User: A binder for this site on a bacterial RNA methyltransferase has to cover exposed methionines and aromatic rings while accommodating the charged side chains around them. Burying greasy surface is generally favorable, but stripping water from a charge is costly. How do mutations shift that balance?

The target is: MAYDEGLSFRVEEILADTSAFIAKKMFGGIGYLFRGNMTCGVIQNALIVRLSQQDYQTALQKPNTRKFEMTGKEMRGWLLVDPDGTSDDNDLKNWINSALQFSATLPPK

The starting minibinder is: DEEELTEDEREARKLFEKRLKKSIRKVLGEDIEEEEADKLVKRIMKRAKKILGKAIFNVVMMMGGNMSDKEMKKFVKSVLNQ

Modelled complex:
């Protein structure tokens, strides 16, 4: 239903320092697009990030992470991070920077 | 329950449905007529919401224009095979 607006505020503070993003509230969450490509978002109380395949595989070894799955099938590269994984400001910044690194490799839309 | 969509949500859904139609043709055949492709899009959207539930369907809709072609094909196959 609603998403954690405290988390989205913290994400926007990090994004304001580094690049121009477009925030779009839709479908009960909020997504942050870099050059038209979704980098990250807030869905309920979790952060979703889009990572390179290498970073995704490494990230799955960390605590407080979950695969995003449809009908039991993994959507590789899309990672959910639960509140304990985003509560620390440095951890949140690291997640967003990792997602930015991937988005910077994508052609603009 | 059909909710009234915001302008941003309508735009996102329109883009997702356009990509979905292209993926349907890649999965089921490039020669599908436009009217049949449109019917398949509606059927897949309705079935996807039922199978995935509102929360996950909403995430897919938010990701929509940013899913890869491979992810879109996986979405189509997953919904059709359920």
């Amino acid at each position: 239903m609603a998403y954690d607006e405290g988390l989205s505020f913290r994400v926007e503070e990090i994004l304001a320092d580094t690049s121009a993003f477009i925030a779009k509230k839709m479908f009960g969450g909020i997504g942050y697009l870099f050059r038209g490509n979704m980098t990250c978002g807030v869905i309920q109380n979790a952060l979703i990030v889009r990572l390179s395949q290498q970073d995704y595989q490494t990230a799955l070894q960390k605590p407080n992470t979950r695969k995003f799955e449809m009908t039991g099938k993994e959507m590789r590269g899309w990672l959910l991070v639960d509140p304990d994984g985003t509560s620390d400001d440095n951890d949140l910044k690291n997640w967003i920077n990792s997602a930015l690194q991937f988005s910077a490799t994508l052609p603009p839309k | 329950d059909e909710e009234e969509l915001t302008e941003d949500e309508r735009e996102a859904r329109k883009l997702f449905e356009k990509r979905l139609k292209k993926s349907i043709r890649k999965v089921l055949g490039e020669d599908i007529e436009e009217e049949e492709a449109d019917k398949l899009v509606k059927r897949i959207m309705k079935r996807a919401k039922k199978i995935l539930g509102k929360a996950i369907f909403n995430v897919v809709m938010m990701m929509g224009g940013n899913m890869s072609d491979k992810e879109m094909k996986k979405f189509v196959k997953s919904v059709l095979n359920q």

Reply: Every structure and binding effect here is a computed estimate, untested by experiment. Each variant carries mutations in the binder and is compared with the template, the best design so far, which is initially the starting sequence.

User: Is the M61L, N66D variant a weaker or stronger partner for the target?

Reply: Apparently neither, by prediction, so the template stays. Binder L61 rests on target F27 as methionine does. In the binder's loop, D66 keeps the hydrogen bonds to target M38 and R50 and adds salt bridges to R50 and K109. Binder M62, however, loses target G29 and I30, which may offset that gain.

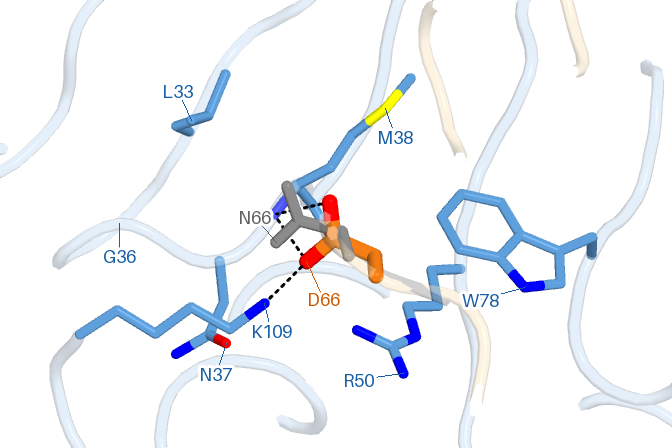
N66D is shown near target M38, R50 and K109, with the old side chain gray, the new one orange and target residues blue. In every panel, a dashed line is a polar contact in that particular model; the text goes by what most predictions agree on, which may be fewer bonds.

User: What happens to binding if we go with E9L and Q82M?

Reply: Predicted binding gets much weaker, and no reliable bound arrangement emerges. In the template, binder E9 lies against target M26 and F27 and hydrogen-bonds to the F27 backbone, while binder Q82 touches target T71. Leucine's side chain cannot make that bond, a plausible cause, though either mutation could contribute.

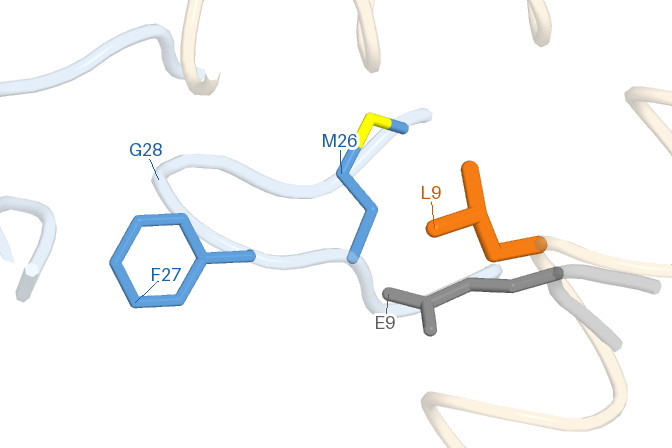
E9L is shown beside target M26, F27 and G28.

User: Could A55K, V59S and K74D cost the binder some of its grip on the target?

Reply: No, the modeled grip stays about as before. Binder position 55 only grazes target Q44 either way. The smaller S59 keeps target F68 but loses I43, while binder D74 forms a salt bridge with target K73. Gains and losses may cancel, and nothing is carried forward.

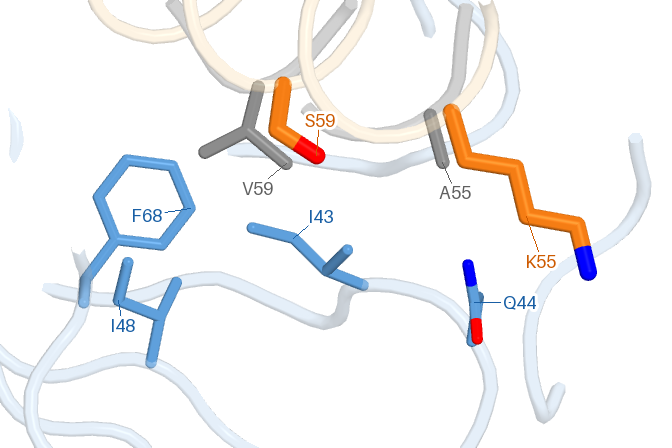
V59S and A55K appear with target I43, Q44 and F68.

User: Is the variant with just V59S and K74D a weaker or stronger partner?

Reply: Neither, the predictions suggest, which implies that A55K matters little. Here binder S59 touches both target I43 and F68, as valine does, and binder D74 meets target K73 without a salt bridge.

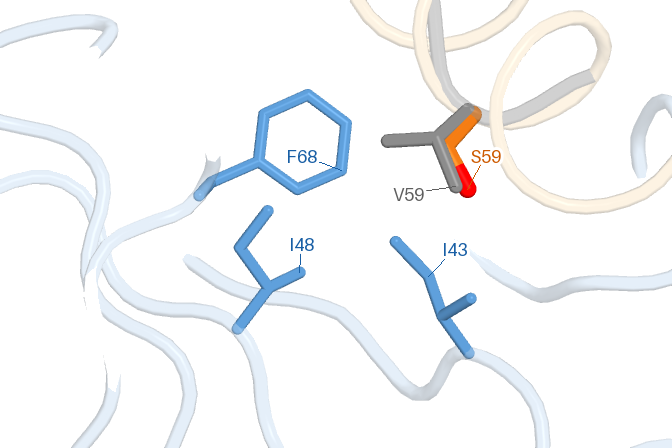
V59S is drawn among target I43, I48 and F68.

User: What happens to binding with L5I, E9L and E71P?

Reply: It is predicted to weaken sharply, leaving no dependable complex. Binder L5 only brushes target F27, but E9L again removes the hydrogen bond to that residue's backbone. E71P removes a hydrogen bond to target W78, and proline may also disturb the binder's fourth helix.

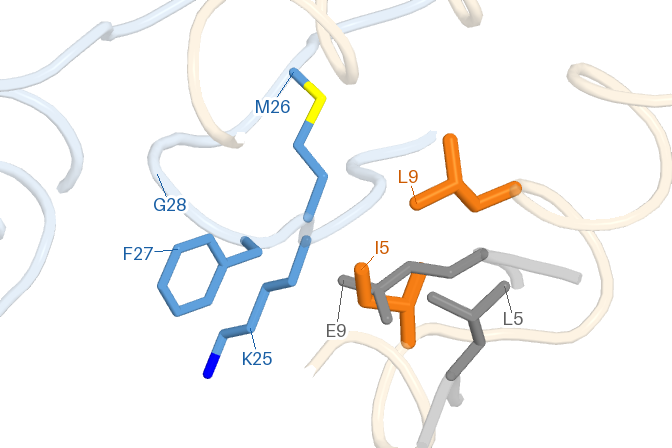
E9L and L5I are shown near target M26 and F27.

User: Could I51L and K74D loosen the binder's grip?

Reply: No, the computed grip is roughly unchanged. Binder position 51 goes from skimming target T71 to having no lasting contact, and D74 leans on target K73, whereas lysine grazes target E74 and M75. Both positions seem peripheral, and the template stands.

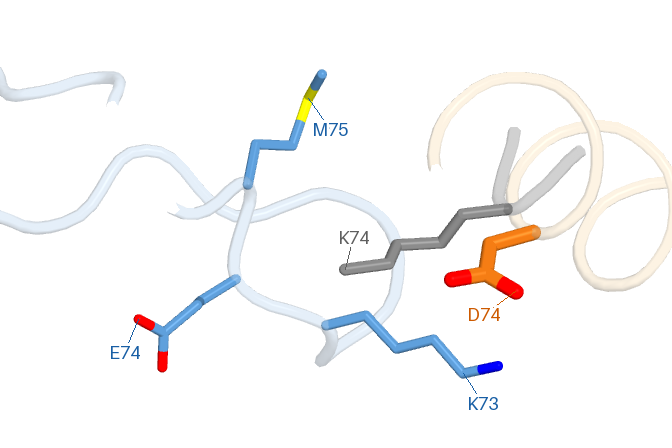
K74D appears beside target K73, E74 and M75.

User: Is the L5I, M62L variant a weaker or stronger partner?

Reply: Apparently neither, in the models. Binder I5 gives up a marginal contact with target F27. Branched L62 keeps target M26 and M38 but trades G29 and I30 for K24, which also gains a salt bridge from binder E11. The contacts seem to rearrange without net benefit.

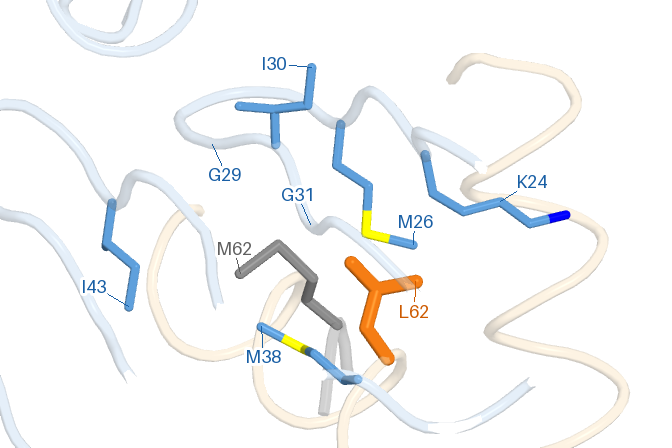
M62L is shown with target K24, M26, G29, I30 and M38.

User: What happens if we go with E9M and N66G?

Reply: Expected binding gets far weaker, with no trustworthy placement on the target. Methionine cannot reproduce binder E9's bond to the target F27 backbone. Glycine removes the side chain that meets target N37 and M38 and may slacken the binder's loop. The two effects cannot be separated.

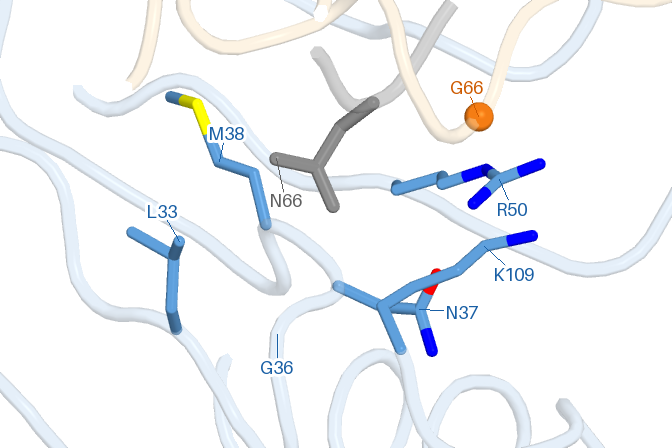
N66G is drawn near target N37, M38 and R50.

User: Could L52A and M61F cost the binder some grip?

Reply: Yes, the predicted grip loosens, and the binder's position becomes uncertain. Alanine probably falls short of target M70, which binder L52 reaches. A rigid ring at binder position 61 might also fit target F27 less readily than flexible methionine.

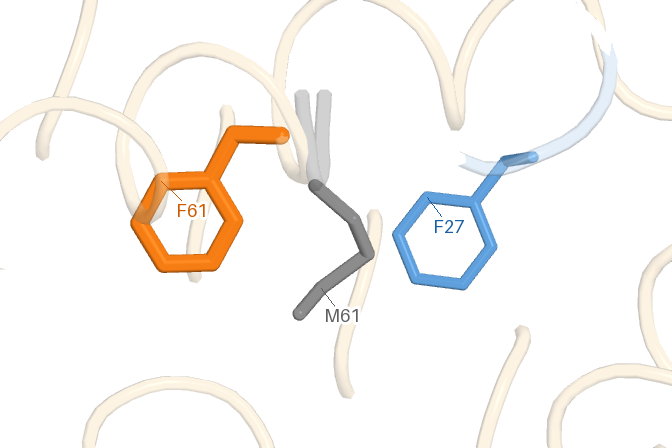
M61F appears next to target F27.

User: Is the A55L, E71K variant a weaker or stronger partner?

Reply: Much weaker, it appears from the prediction, which settles on no clear complex. Binder A55 hardly meets target Q44, whereas binder E71 contacts target M75 and accepts a hydrogen bond from W78. Lysine cannot accept that bond and brings positive charge near target R76, making it the likelier culprit.

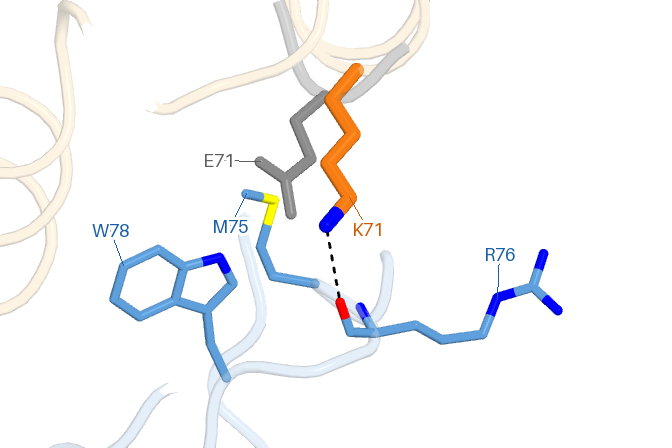
E71K is shown with target M75, R76 and W78.

User: What happens to binding with V59S, N66D and E71D?

Reply: It improves in the prediction, and this variant becomes the template. Binder D66 forms salt bridges with target R50 and K109 and lies against W78. Binder S59 retains target I43 and F68, while the shorter D71 keeps target M75 but loses the W78 hydrogen bond. Charge pairing may help, yet the earlier N66D variant has the same bridges without improving, so the credit belongs to the combination.

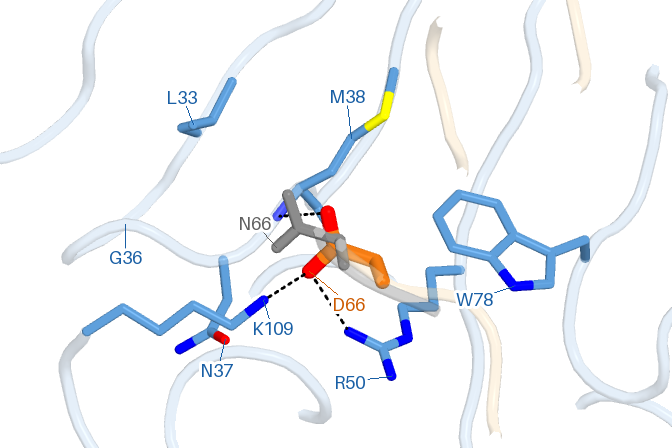
N66D is drawn with target M38, R50, W78 and K109.

User: Could E9M and D66N cost this template some of its grip?

Reply: Yes, the modeled grip loosens greatly, and no convincing complex remains. D66N removes the charge that pairs with target R50 and K109. Since the starting binder docks with asparagine there, suspicion falls more on losing binder E9's bond to target F27.

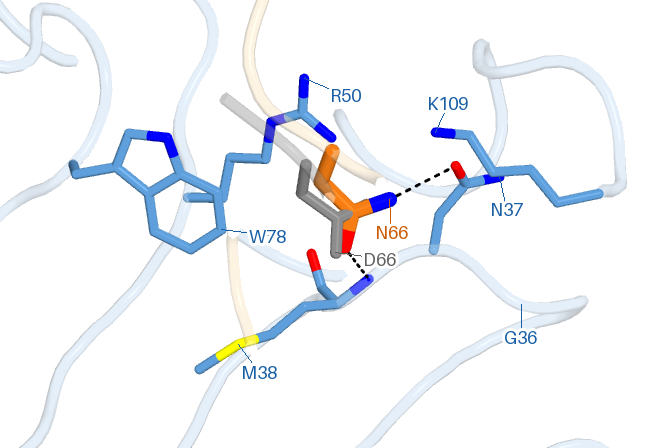
D66N appears near target M38, R50 and K109.

User: Is the F57E, D66N variant a weaker or stronger partner?

Reply: Far weaker, by prediction, with no well-defined docking. Binder position 66 again loses its charge. Binder F57 has no persistent target contact, so contacts cannot explain its part; glutamate there might destabilize the binder's own fold.

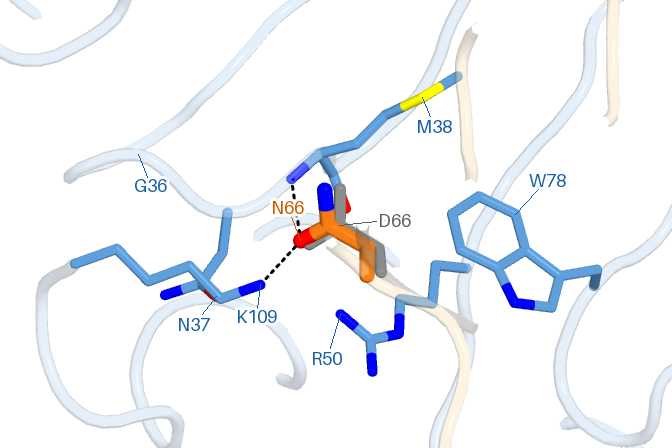
D66N is shown among target N37, R50, W78 and K109.

User: What happens to binding if we go with L52I and S59D?

Reply: Computed binding gets much weaker, and the bound geometry is unresolved. Binder S59 faces target I43 and F68, where aspartate would probably bury an unpaired charge. L52I also moves a branch point in the side chain touching target M70 and T71, which could add to the loss.

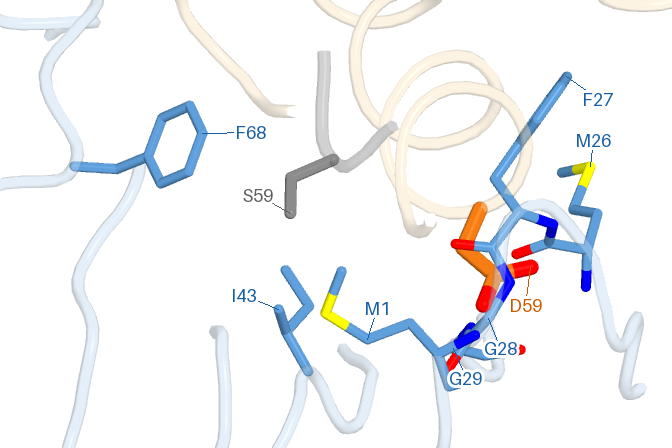
S59D is shown near target I43 and F68, with the variant overlaid on the template's pose.

User: Could E4N and V60L weaken the binder's hold?

Reply: No, the predicted hold tightens, and both mutations enter the template. Binder position 4 makes no consistent target contact either way. L60 meets target F68 and M70 as valine does, and binder K74 gains target M70. Leucine is larger and favors helices more, so it plausibly helps, though it is not tested alone.

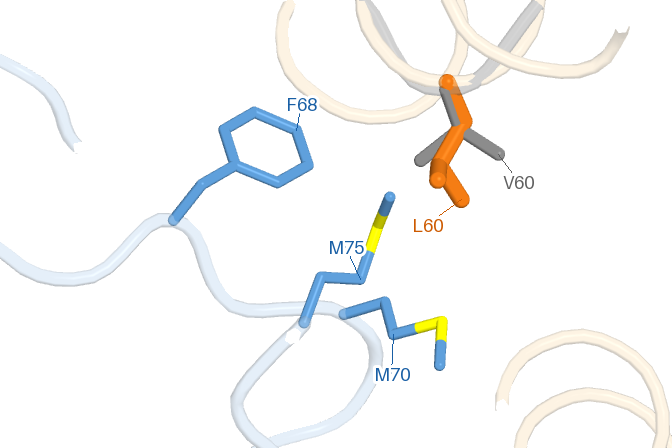
V60L appears with target F68, M70 and M75.

User: Is the E9N, S59D variant a weaker or stronger partner?

Reply: Much weaker, the models suggest, and they cannot place it reliably. Asparagine can form hydrogen bonds but may be too short to replace binder E9 at the target F27 backbone. Aspartate again puts charge opposite target I43 and F68. Either could suffice.

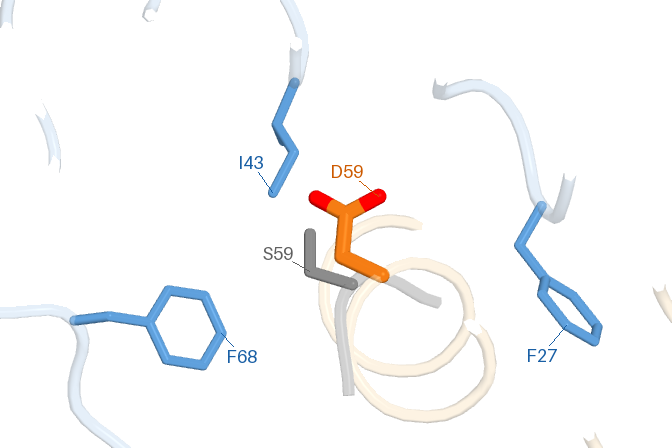
S59D is drawn near target F27, I43 and F68, with the variant superimposed on the template's pose.

User: What happens with S59Y, M61S and V79R?

Reply: Binding is expected to fall steeply, with no credible complex. Tyrosine may crowd target I43 and F68, and serine at binder position 61 offers target F27 little nonpolar surface. Binder V79 scarcely reaches target T71, so contacts say little about the arginine.

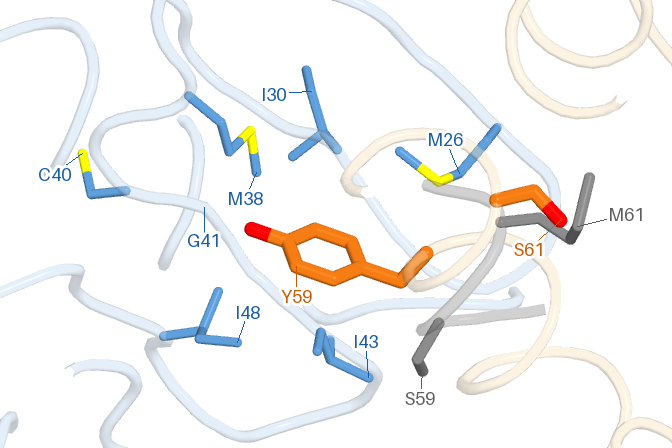
S59Y and M61S are shown with target M26, M38, I43 and I48.

User: Could E9I and N58D cost the binder some grip?

Reply: Yes, the computed grip loosens drastically, leaving the docking uncertain. Both binder positions touch target F27 in the template. Isoleucine forfeits the hydrogen bond to its backbone, and aspartate would set a charge beside its ring, so both may hurt.

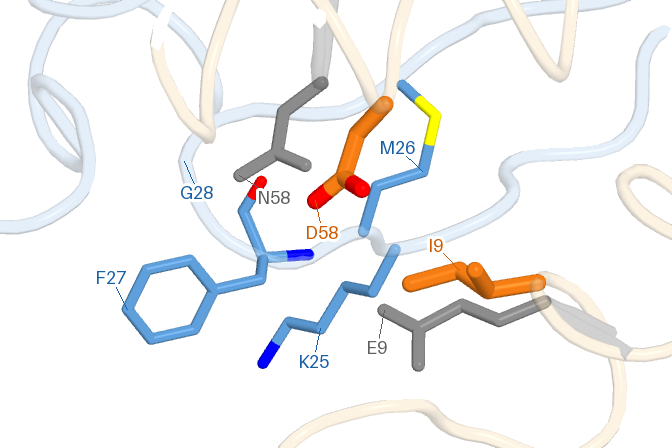
E9I and N58D appear beside target M26, F27 and G28.

User: Is the M61L, F75L variant a weaker or stronger partner?

Reply: Stronger, it appears from the prediction, and it becomes the template. Binder L61 keeps target F27, and binder L75 keeps target M70. Elsewhere, binder L60, M63 and D66 gain target M75, M38 and N37, respectively, while binder K74 loses target M70. The leucines may let the surfaces settle together. M61L also occurs in an earlier neutral variant, which hints at F75L without isolating it.

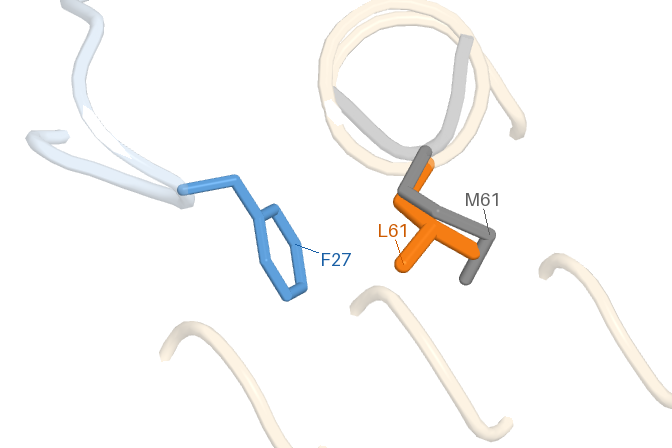
M61L is drawn beside target F27.

User: Which design comes out best, and what does this target want?

Reply: The best carries E4N, V59S, V60L, M61L, N66D, E71D and F75L. It is predicted to bind far better than the start, with a confidently modeled interface.

Its sequence is: DEENLTEDEREARKLFEKRLKKSIRKVLGEDIEEEEADKLVKRIMKRAKKILGKAIFNSLLMMGGDMSDKDMKKLVKSVLNQ

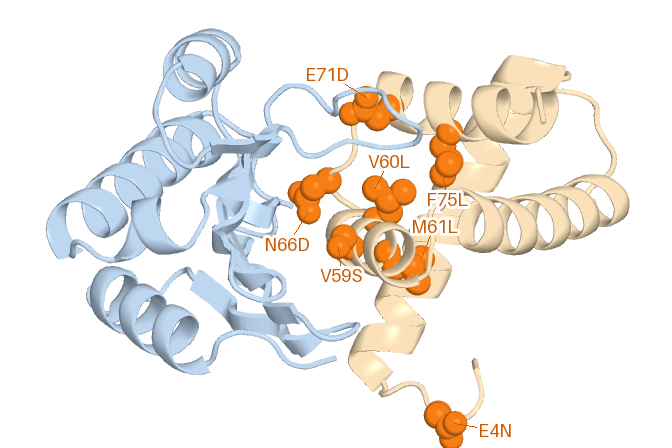
The whole final complex shows the target in pale blue and the binder in pale orange, with side chains that differ from the start as orange spheres.

The predictions favor a nonpolar center built on the binder's third helix. Binder L60, M62 and M63 together cover target M26, M38, I43, F68, M70, M75 and W78. Leucines at binder positions 52 and 75 flank target M70, while binder A12, N58 and L61 surround target F27.

Around that center, they favor well-placed acids. Binder E9 hydrogen-bonds to the target F27 backbone, and every variant replacing it fares far worse, although always alongside other mutations. Binder D66 pairs with target R50 and K109, and is favored in combination with binder S59 and D71.

Binder position 59 appears to need a small, uncharged side chain such as serine or valine. With the caution that these mutations come in groups, the predictions argue against aspartate or tyrosine there, lysine or proline at binder position 71, and giving up binder E9, L52 or F57.